Reading an antibody interface with acetolactate synthase

The target is acetolactate synthase from Bacteroidota, possibly a single domain of it: MKTIKQISIFLENQRGKLSDILTALKDENIEIQAASVADTIDYGILRLITSNQVKASELLSAKGHLVIINEVLAIEVESDTAAFANAIDVLTSGGCTINYLYTFHKAGKLVLIIRPSNLEKAEKVALSNGLNLIRGWE

The starting binder is an antibody Fv: VH: QVQLVESGPGRVKPSQTLSLTCTVSGDSVMKKGVLWNWIRQPAGKELEWIGRILGRLVLGYNPSLKSRVTISVDRSKNEFSLTLNSVTAADTAVYFCGRTGPGLRLDYWGQGTLVTVSS VL: AIQMTQSPSTLSASVGDRVTITCRASQDIGKTLAWYQQKPGKAPKLLIYDASKLQSGVPTRFSGSGSGTEFTLTISSLQPDDFASYYCQQLLENGTFGRGTKVEIK

The predicted pose of the binder on its target:
């Protein structure tokens, strides 16, 4: 399967917790490539794509953070709205439900980070329609 | 200290729904930073993680079971539950509930309850 | 998904022996690995977490080592209470268990 690892960190509703996480990553020279923050009733959810997901997960867990790893799709498209919209239309027309997404730019391209409700189905739909699934950006 | 007790029927007929409850004492099922898990083990076989929940937020299910499984919490009874639909003989196992902290290791386990799927 | 290969499946040993059990992960998991002991009819009991950290109340004859893809549980001098099954679990994603190692009396 062509997926990447995402870190999800569950934050108790506290200022300073995000800053502590960012400082820990900075101190270990781990670069953040994409981040998303979502709120739920009970927790904030910080989602990260970093330069070293295994080291980041280990580090943050060792510091007492509640950290999990999820598989997500990374779809590289041209850096414009039409390319973004086309990628989403491909997935939704293929019967995929998107639970969440966020984006970042790399080397003049747009990378869509997508968590679908059915990862295997969404991977097949993306590949069948010529979307560029990437496993990393070196 | 923390104790987990599984309860539910010992036998379930094929194609029916298996429902189990884990009663938690010495800890709140809504406790911050704590995950509640279901795990099962068929006789003489390996441990199989089923899923985990943080408060009311399901954090994942085993992909092989995802279409049939639901985990939920009852805050007022301090319990969390497992529902597994459309059971077959392959679902016969000892079912454990378990607690994890930030490192995701299972530091507390219930004693387990045997569920047999048979006519 | 991360697969765990645990070896040996069965190990015969005598009291006083040094016992070594190995787990290999299909991909780099850093040190996110736990070891459990399970006796027949009982729930597993946590021994080691973060590959090498001893859980409170576990005898010091148990030790863990490894990082990345190769991990080892060692019992320095086997005691009668140590005849049991042992499982590793990777803790990076979804909590996959190894198939177990049964340590039997020789």
């Amino acid at each position: 399967m062509k997926t990447i690892k995402q870190i999800s960190i569950f934050l108790e509703n506290q200022r300073g917790k995000l800053s502590d996480i960012l400082t820990a990553l900075k101190d270990e020279n781990i670069e953040i490539q994409a981040a998303s923050v979502a709120d739920t009733i009970d927790y904030g959810i910080l989602r990260l794509i970093t330069s070293n997901q295994v080291k980041a997960s280990e580090l943050l867990s060792a510091k007492g953070h509640l950290v999990i790893i999820n598989e997500v799709l990374a779809i590289e498209v041209e850096s414009d709205t039409a390319a973004f919209a086309n990628a989403i239309d491909v997935l939704t027309s293929g019967g995929c439900t998107i639970n969440y997404l966020y984006t970042f730019h790399k080397a003049g391209k747009l990378v869509l980070i997508i968590r679908p409700s059915n990862l295997e189905k969404a991977e097949k739909v993306a590949l069948s329609n010529g979307l560029n699934l990437i496993r990393g950006w070196e | 200290q923390v104790q987990l007790v599984e309860s539910g029927p010992g036998r379930v007929k094929p194609s029916q729904t298996l429902s189990l409850t884990c009663t938690v004492s010495g800890d709140s099922v809504m406790k911050k930073g704590v995950l509640w898990n279901w795990i099962r083990q068929p006789a003489g076989k390996e441990l199989e993680w089923i899923g985990r929940i943080l408060g009311r937020l399901v954090l994942g299910y085993n992909p092989s079971l995802k279409s049939r499984v639901t985990i939920s919490v009852d805050r007022s009874k301090n319990e969390f539950s497992l529902t597994l639909n459309s059971v077959t003989a392959a679902d016969t196992a000892v079912y454990f509930c378990g607690r994890t902290g930030p490192g995701l290791r299972l530091d507390y386990w219930g004693q387990g309850t045997l569920v047999t799927v048979s006519s | 998904a991360i697969q765990m290969t645990q070896s040996p499946s069965t190990l015969s040993a005598s009291v006083g022996d040094r016992v070594t059990i190995t787990c290999r992960a299909s991909q780099d998991i850093g040190k996110t690995l736990a070891w459990y002991q399970q006796k027949p009819g009982k729930a597993p009991k946590l021994l080691i977490y973060d590959a090498s950290k001893l859980q409170s109340g576990v005898p010091t004859r148990f030790s863990g080592s490894g990082s990345g893809t190769e991990f080892t549980l060692t019992i320095s001098s086997l005691q009668p209470d140590d005849f049991a099954s042992y499982y590793c679990q990777q803790l990076l994603e979804n909590g996959t268990f190894g198939r177990g190692t049964k340590v039997e009396i020789k």

The site spans strands carrying Lys5, Phe10, Ile68, Ile69 and Glu71, a helix presenting Val54, Ser57 and Glu58, and loops carrying Glu12, Asp42, Tyr43 and Leu66. Binder residues are marked HC (heavy chain) or LC (light chain), and unmarked residues are the target's. Numbering is sequential along each chain. All structures and binding outcomes here are computed, and none has been tested experimentally.

When you put LC Asp28Tyr into the binder, predicted affinity falls. The aspartate only grazes Val54, whereas the tyrosine rests against it. The ring may cost more to accommodate than that contact returns, and the starting design remains the running best.

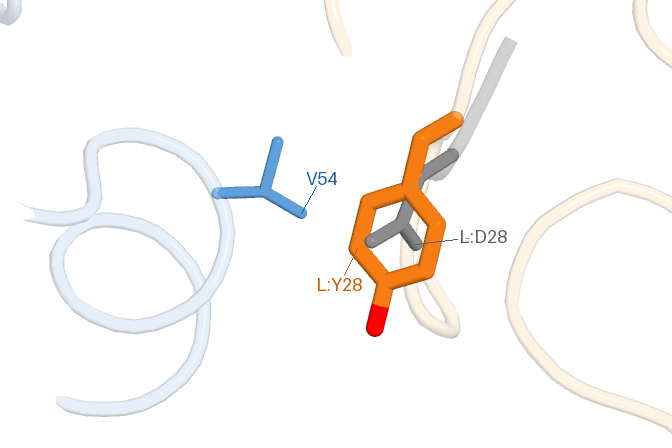
LC Asp28Tyr beside Val54, with the old side chain gray, the new one orange and the target blue. Each close-up shows one of several predicted models, with close polar atoms joined by dashes; only those that persist from model to model count as bonds in the text.

Against the target, HC Pro102Ser makes for a better predicted binder and becomes the running best. Neither residue holds a steady contact with the target, so the contacts do not explain the gain.

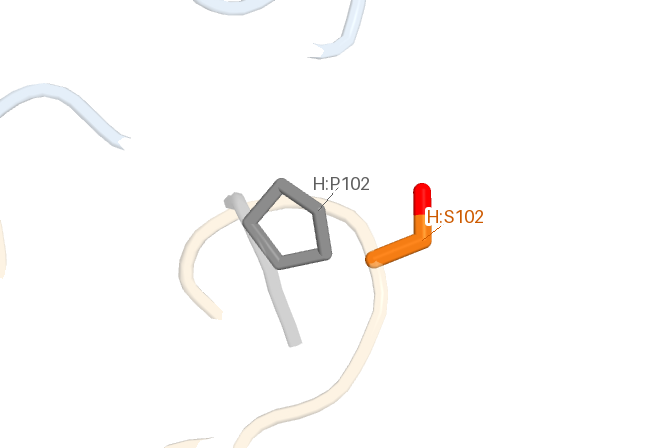
HC Pro102Ser, with the old binder laid onto the new pose and no target residue near enough to draw.

For the LC Glu93Arg variant, we'd expect binding to be far weaker than the running best's. The glutamate forms a salt bridge with Lys5 and lies against Ile69, although it also sits near the like-charged Glu71. The variant cannot be placed reliably on the target, perhaps because arginine turns attraction to Lys5 into repulsion.

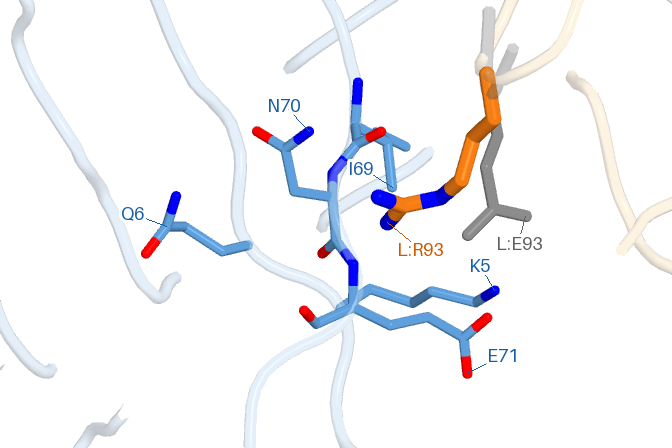
LC Glu93Arg laid onto the earlier pose, near Lys5, Ile69 and Glu71.

With HC Thr100Ser, LC Thr32Leu, LC Leu92Tyr and LC Glu93Asp together, affinity is estimated to be higher than that of the running best, and all four are carried forward. LC Leu32 reaches Ser57 and Glu58, where threonine had no lasting contact. LC Tyr92 loses the leucine's backbone hydrogen bond to Ile69 but still lies against that residue, and its larger ring extends to Lys5, Gln53, Val54 and Ser57. LC Asp93 keeps the Lys5 salt bridge, while HC 100 makes no steady contact either way. Elsewhere, HC Leu104 gains contact with Ile68 and LC Gln27 loses its hydrogen bond to Lys5. Better coverage of the helix plausibly helps, though no single replacement can take the credit.

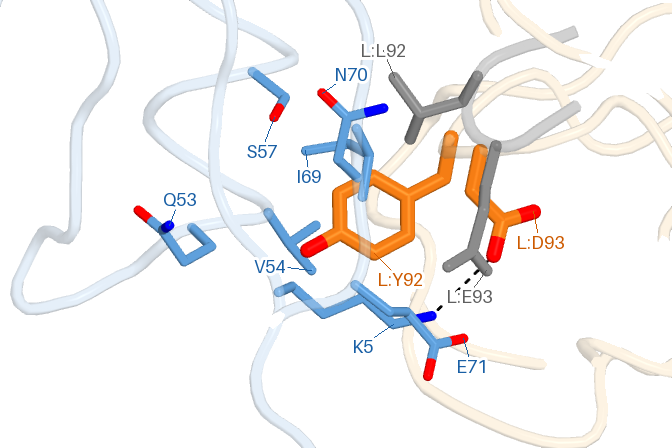
LC Leu92Tyr and LC Glu93Asp among Lys5, Val54, Ser57, Ile69 and Glu71.

With HC Leu54Phe, HC Arg56Asn, LC Gln27Lys and LC Tyr92Arg, the modeled grip is far looser than before, and no dependable pose emerges. In the running best, HC Leu54 nestles among Phe10, Tyr43 and Leu66, and HC Arg56 pairs with Asp42. This design enlarges the first, removes the charge of the second and adds positive charges at two positions beside Lys5. Any of these could hurt.

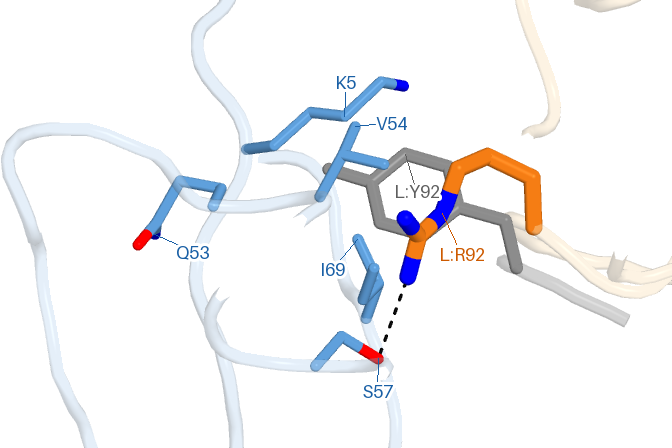
LC Tyr92Arg with Lys5, Gln53, Val54, Ser57 and Ile69.

When you put in HC Lys32His, HC Leu54Tyr, LC Asp28Tyr and LC Leu32Arg, predicted affinity falls sharply. Both HC positions keep their partners, and LC Tyr28 again meets Val54. LC Arg32 retains Glu58, but both it and LC Tyr92 lose Ser57. Poorer seating on the helix may contribute, as may LC Asp28Tyr, which was unfavorable alone.

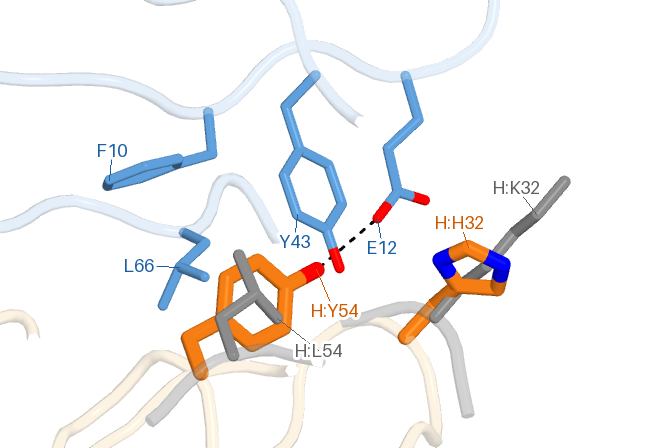
HC Leu54Tyr and HC Lys32His with Phe10, Glu12, Tyr43 and Leu66.

Combining HC Arg56Tyr, HC Ser102Thr, HC Leu104Ile and LC Gly30Ala makes for a worse predicted binder. The salt bridge to Asp42 disappears, HC Thr102 lacks the Gly64 contact that serine makes by this stage, and HC Ile104 only brushes Ile68. LC Ala30 gains packing against Glu58 as LC Lys31 loses it. Threonine and isoleucine both branch close to the backbone, which may suit this HC loop poorly.

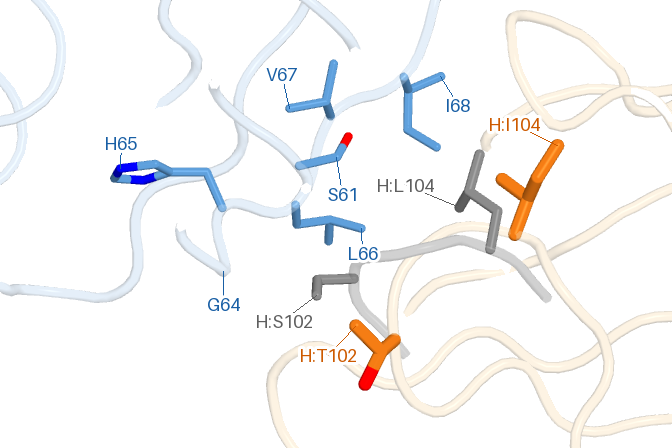
HC Ser102Thr and HC Leu104Ile near Gly64, His65, Leu66 and Ile68.

For the HC Ser102Pro variant, we'd expect binding to be stronger than the running best's, and it is kept. Serine touches Gly64, while proline lies against both Gly64 and His65. This undoes an earlier favorable replacement, but four other positions have since changed. They may have shifted the loop enough for proline's rigid ring to become useful.

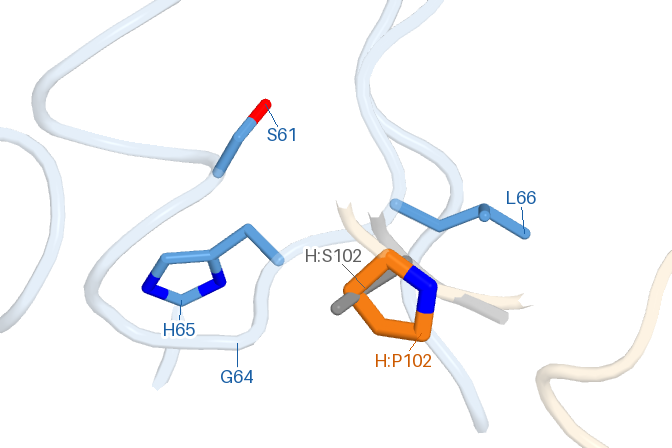
HC Ser102Pro with Ser61, Gly64, His65 and Leu66.

With HC Leu54Trp, LC Gly30Pro, LC Lys31Asn and LC Tyr92Phe, affinity is estimated to be far lower than that of the running best. The variant's placement is too uncertain to read contacts from. Tryptophan might crowd the Phe10, Tyr43 and Leu66 patch, or proline might distort the neighboring LC Lys31 backbone, which had hydrogen-bonded to Glu58.

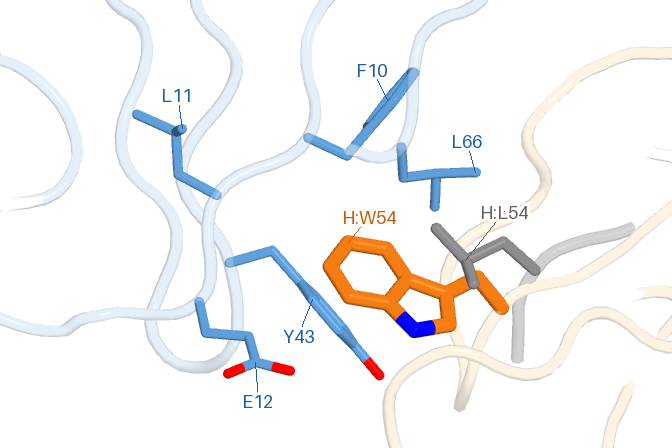
HC Leu54Trp with Phe10, Glu12, Tyr43 and Leu66.

With HC Gly33Lys, HC Leu59Val, LC Tyr92Trp and LC Asp93Tyr, the modeled grip is about as tight as before, so the running best stands. HC Val59 and LC Trp92 keep their predecessors' partners. HC Lys33 trades backbone hydrogen bonds to Glu12 and Tyr43 for packing against Glu12 and a hydrogen bond to the Gly64 backbone, while approaching the like-charged Lys17. LC Tyr93 gives up the Lys5 salt bridge but hydrogen-bonds to Glu71, and LC Leu32 loses Ser57. Gains and losses may cancel.

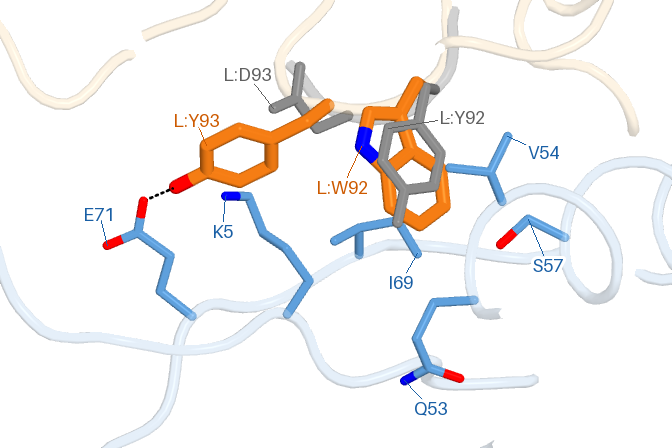
LC Tyr92Trp and LC Asp93Tyr among Lys5, Val54, Ser57, Ile69 and Glu71.

When you put LC Asp28Ala into the binder, predicted affinity holds, and the replacement is not adopted. Alanine skims Val54 as aspartate does, though LC Lys31 loses its packing against Glu58. The charge at LC 28 appears dispensable, suggesting that tyrosine's earlier difficulty was its size.

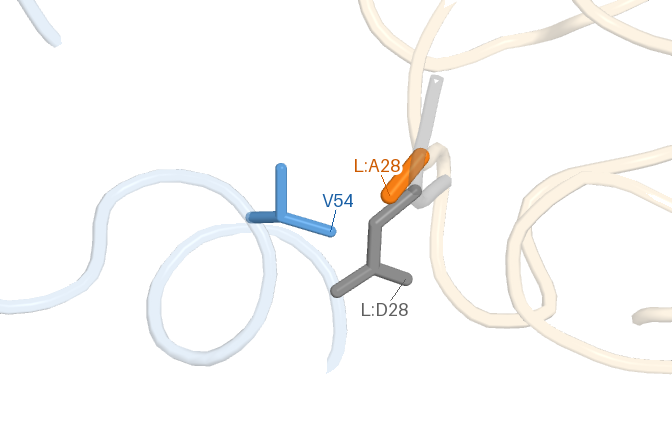
LC Asp28Ala beside Val54.

Together, HC Leu54Phe, HC Gly103Leu, LC Asp28Ala and LC Gly30Arg make for a much worse predicted binder, with no trustworthy pose. Since LC Asp28Ala was neutral alone, suspicion falls on the others. One puts a ring into the patch around Phe10, and two add bulk where glycines lie close to the helix.

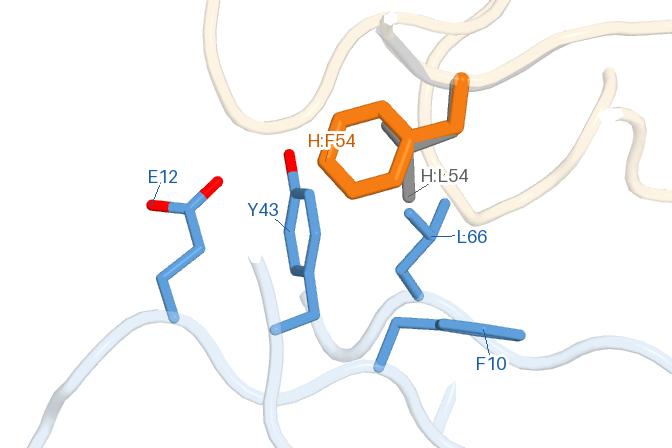
HC Leu54Phe laid onto the earlier pose, near Phe10, Tyr43 and Leu66.

For the HC Lys32Ile variant, we'd expect binding on par with the running best's, and lysine stays. Both side chains lean on Glu12, so that contact seems not to depend on charge. HC Gly33 loses its hydrogen bond to Glu12 and HC Leu54 loses Tyr43, without an evident net cost.

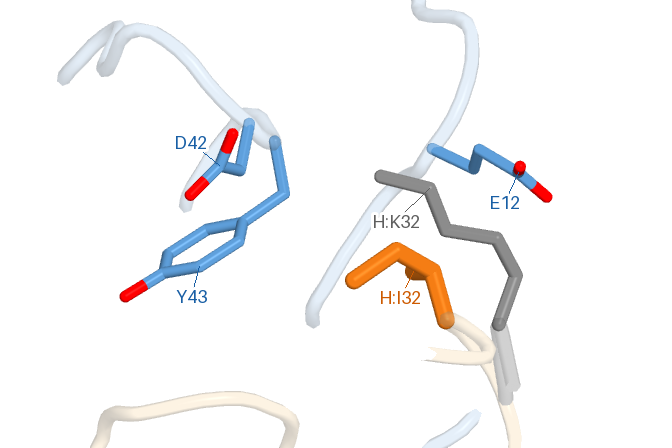
HC Lys32Ile with Glu12, Asp42 and Tyr43.

The HC Gly103Gln variant's affinity is estimated to be lower than that of the running best. Glycine scarcely reaches Ser61, whereas glutamine presses against it and hydrogen-bonds to its backbone. HC Arg56 also regains its salt bridge to Asp42, but HC Pro102 loses His65. The added side chain may disturb the loop's fit by more than the new contacts repay.

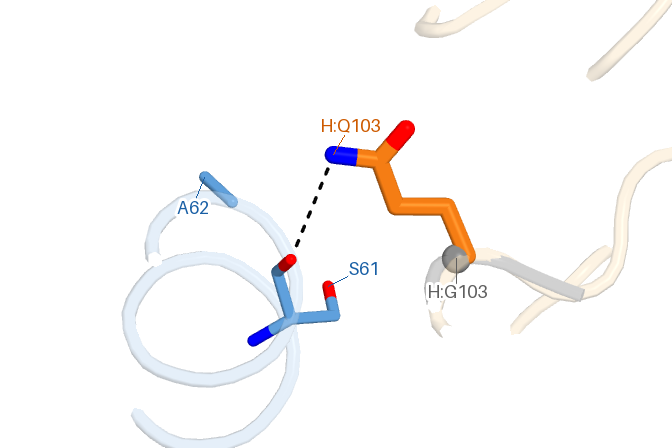
HC Gly103Gln with Ser61 and Ala62.

With HC Lys31Gly, HC Lys32Arg, HC Leu104His and LC Gly30Arg, the modeled grip is far looser than before. No convincing pose is found, so the cause is unclear. Histidine is a more polar partner for Ile68 than leucine, and LC Arg30 may crowd Val54 and Glu58.

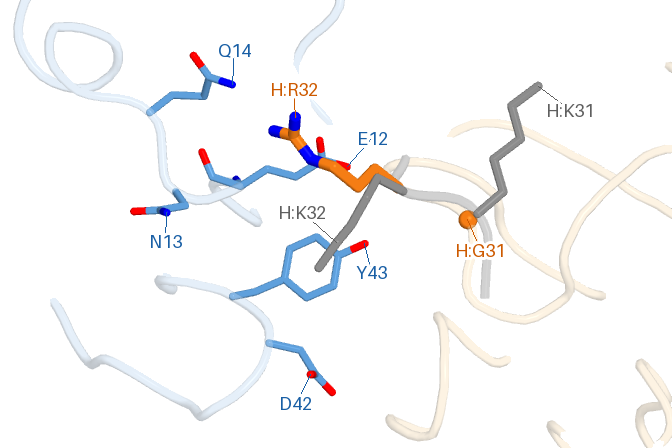
HC Lys32Arg and HC Lys31Gly laid onto the earlier pose, near Glu12, Asp42 and Tyr43.

The best design overall carries HC Thr100Ser, LC Thr32Leu, LC Leu92Tyr and LC Glu93Asp, with HC Pro102 restored. It is predicted to bind far better than the start, through a confidently modeled interface.

Its sequence is: VH: QVQLVESGPGRVKPSQTLSLTCTVSGDSVMKKGVLWNWIRQPAGKELEWIGRILGRLVLGYNPSLKSRVTISVDRSKNEFSLTLNSVTAADTAVYFCGRSGPGLRLDYWGQGTLVTVSS VL: AIQMTQSPSTLSASVGDRVTITCRASQDIGKLLAWYQQKPGKAPKLLIYDASKLQSGVPTRFSGSGSGTEFTLTISSLQPDDFASYYCQQLYDNGTFGRGTKVEIK

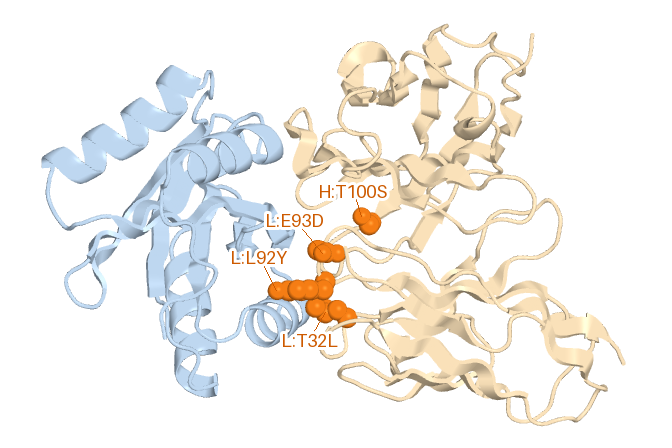
The final complex, with the target pale blue, the binder pale orange and side chains that differ from the start as orange spheres.

Against this target, the predictions favor leucines over the hydrophobic surface of Phe10, Leu66 and Ile68, supplied by HC 35, 54, 57, 59 and 104. On the helix side they favor LC Leu32 against Ser57 and Glu58, with a broad aromatic residue at LC 92 spanning helix and strands. An acid at LC 93 suits Lys5, although tyrosine is tolerated in one combination. Backbone hydrogen bonds from HC Gly33 and LC Lys31 add to the interface, and in this setting HC 102 prefers proline against Gly64 and His65.

The predictions argue against arginine at LC 93, tyrosine at LC 28 and glutamine at HC 103, even though the last two add contacts. Every design with an aromatic residue at HC 54 or a replacement for LC Gly30 also fares worse, but those changes always come with others, so the case against them is less certain.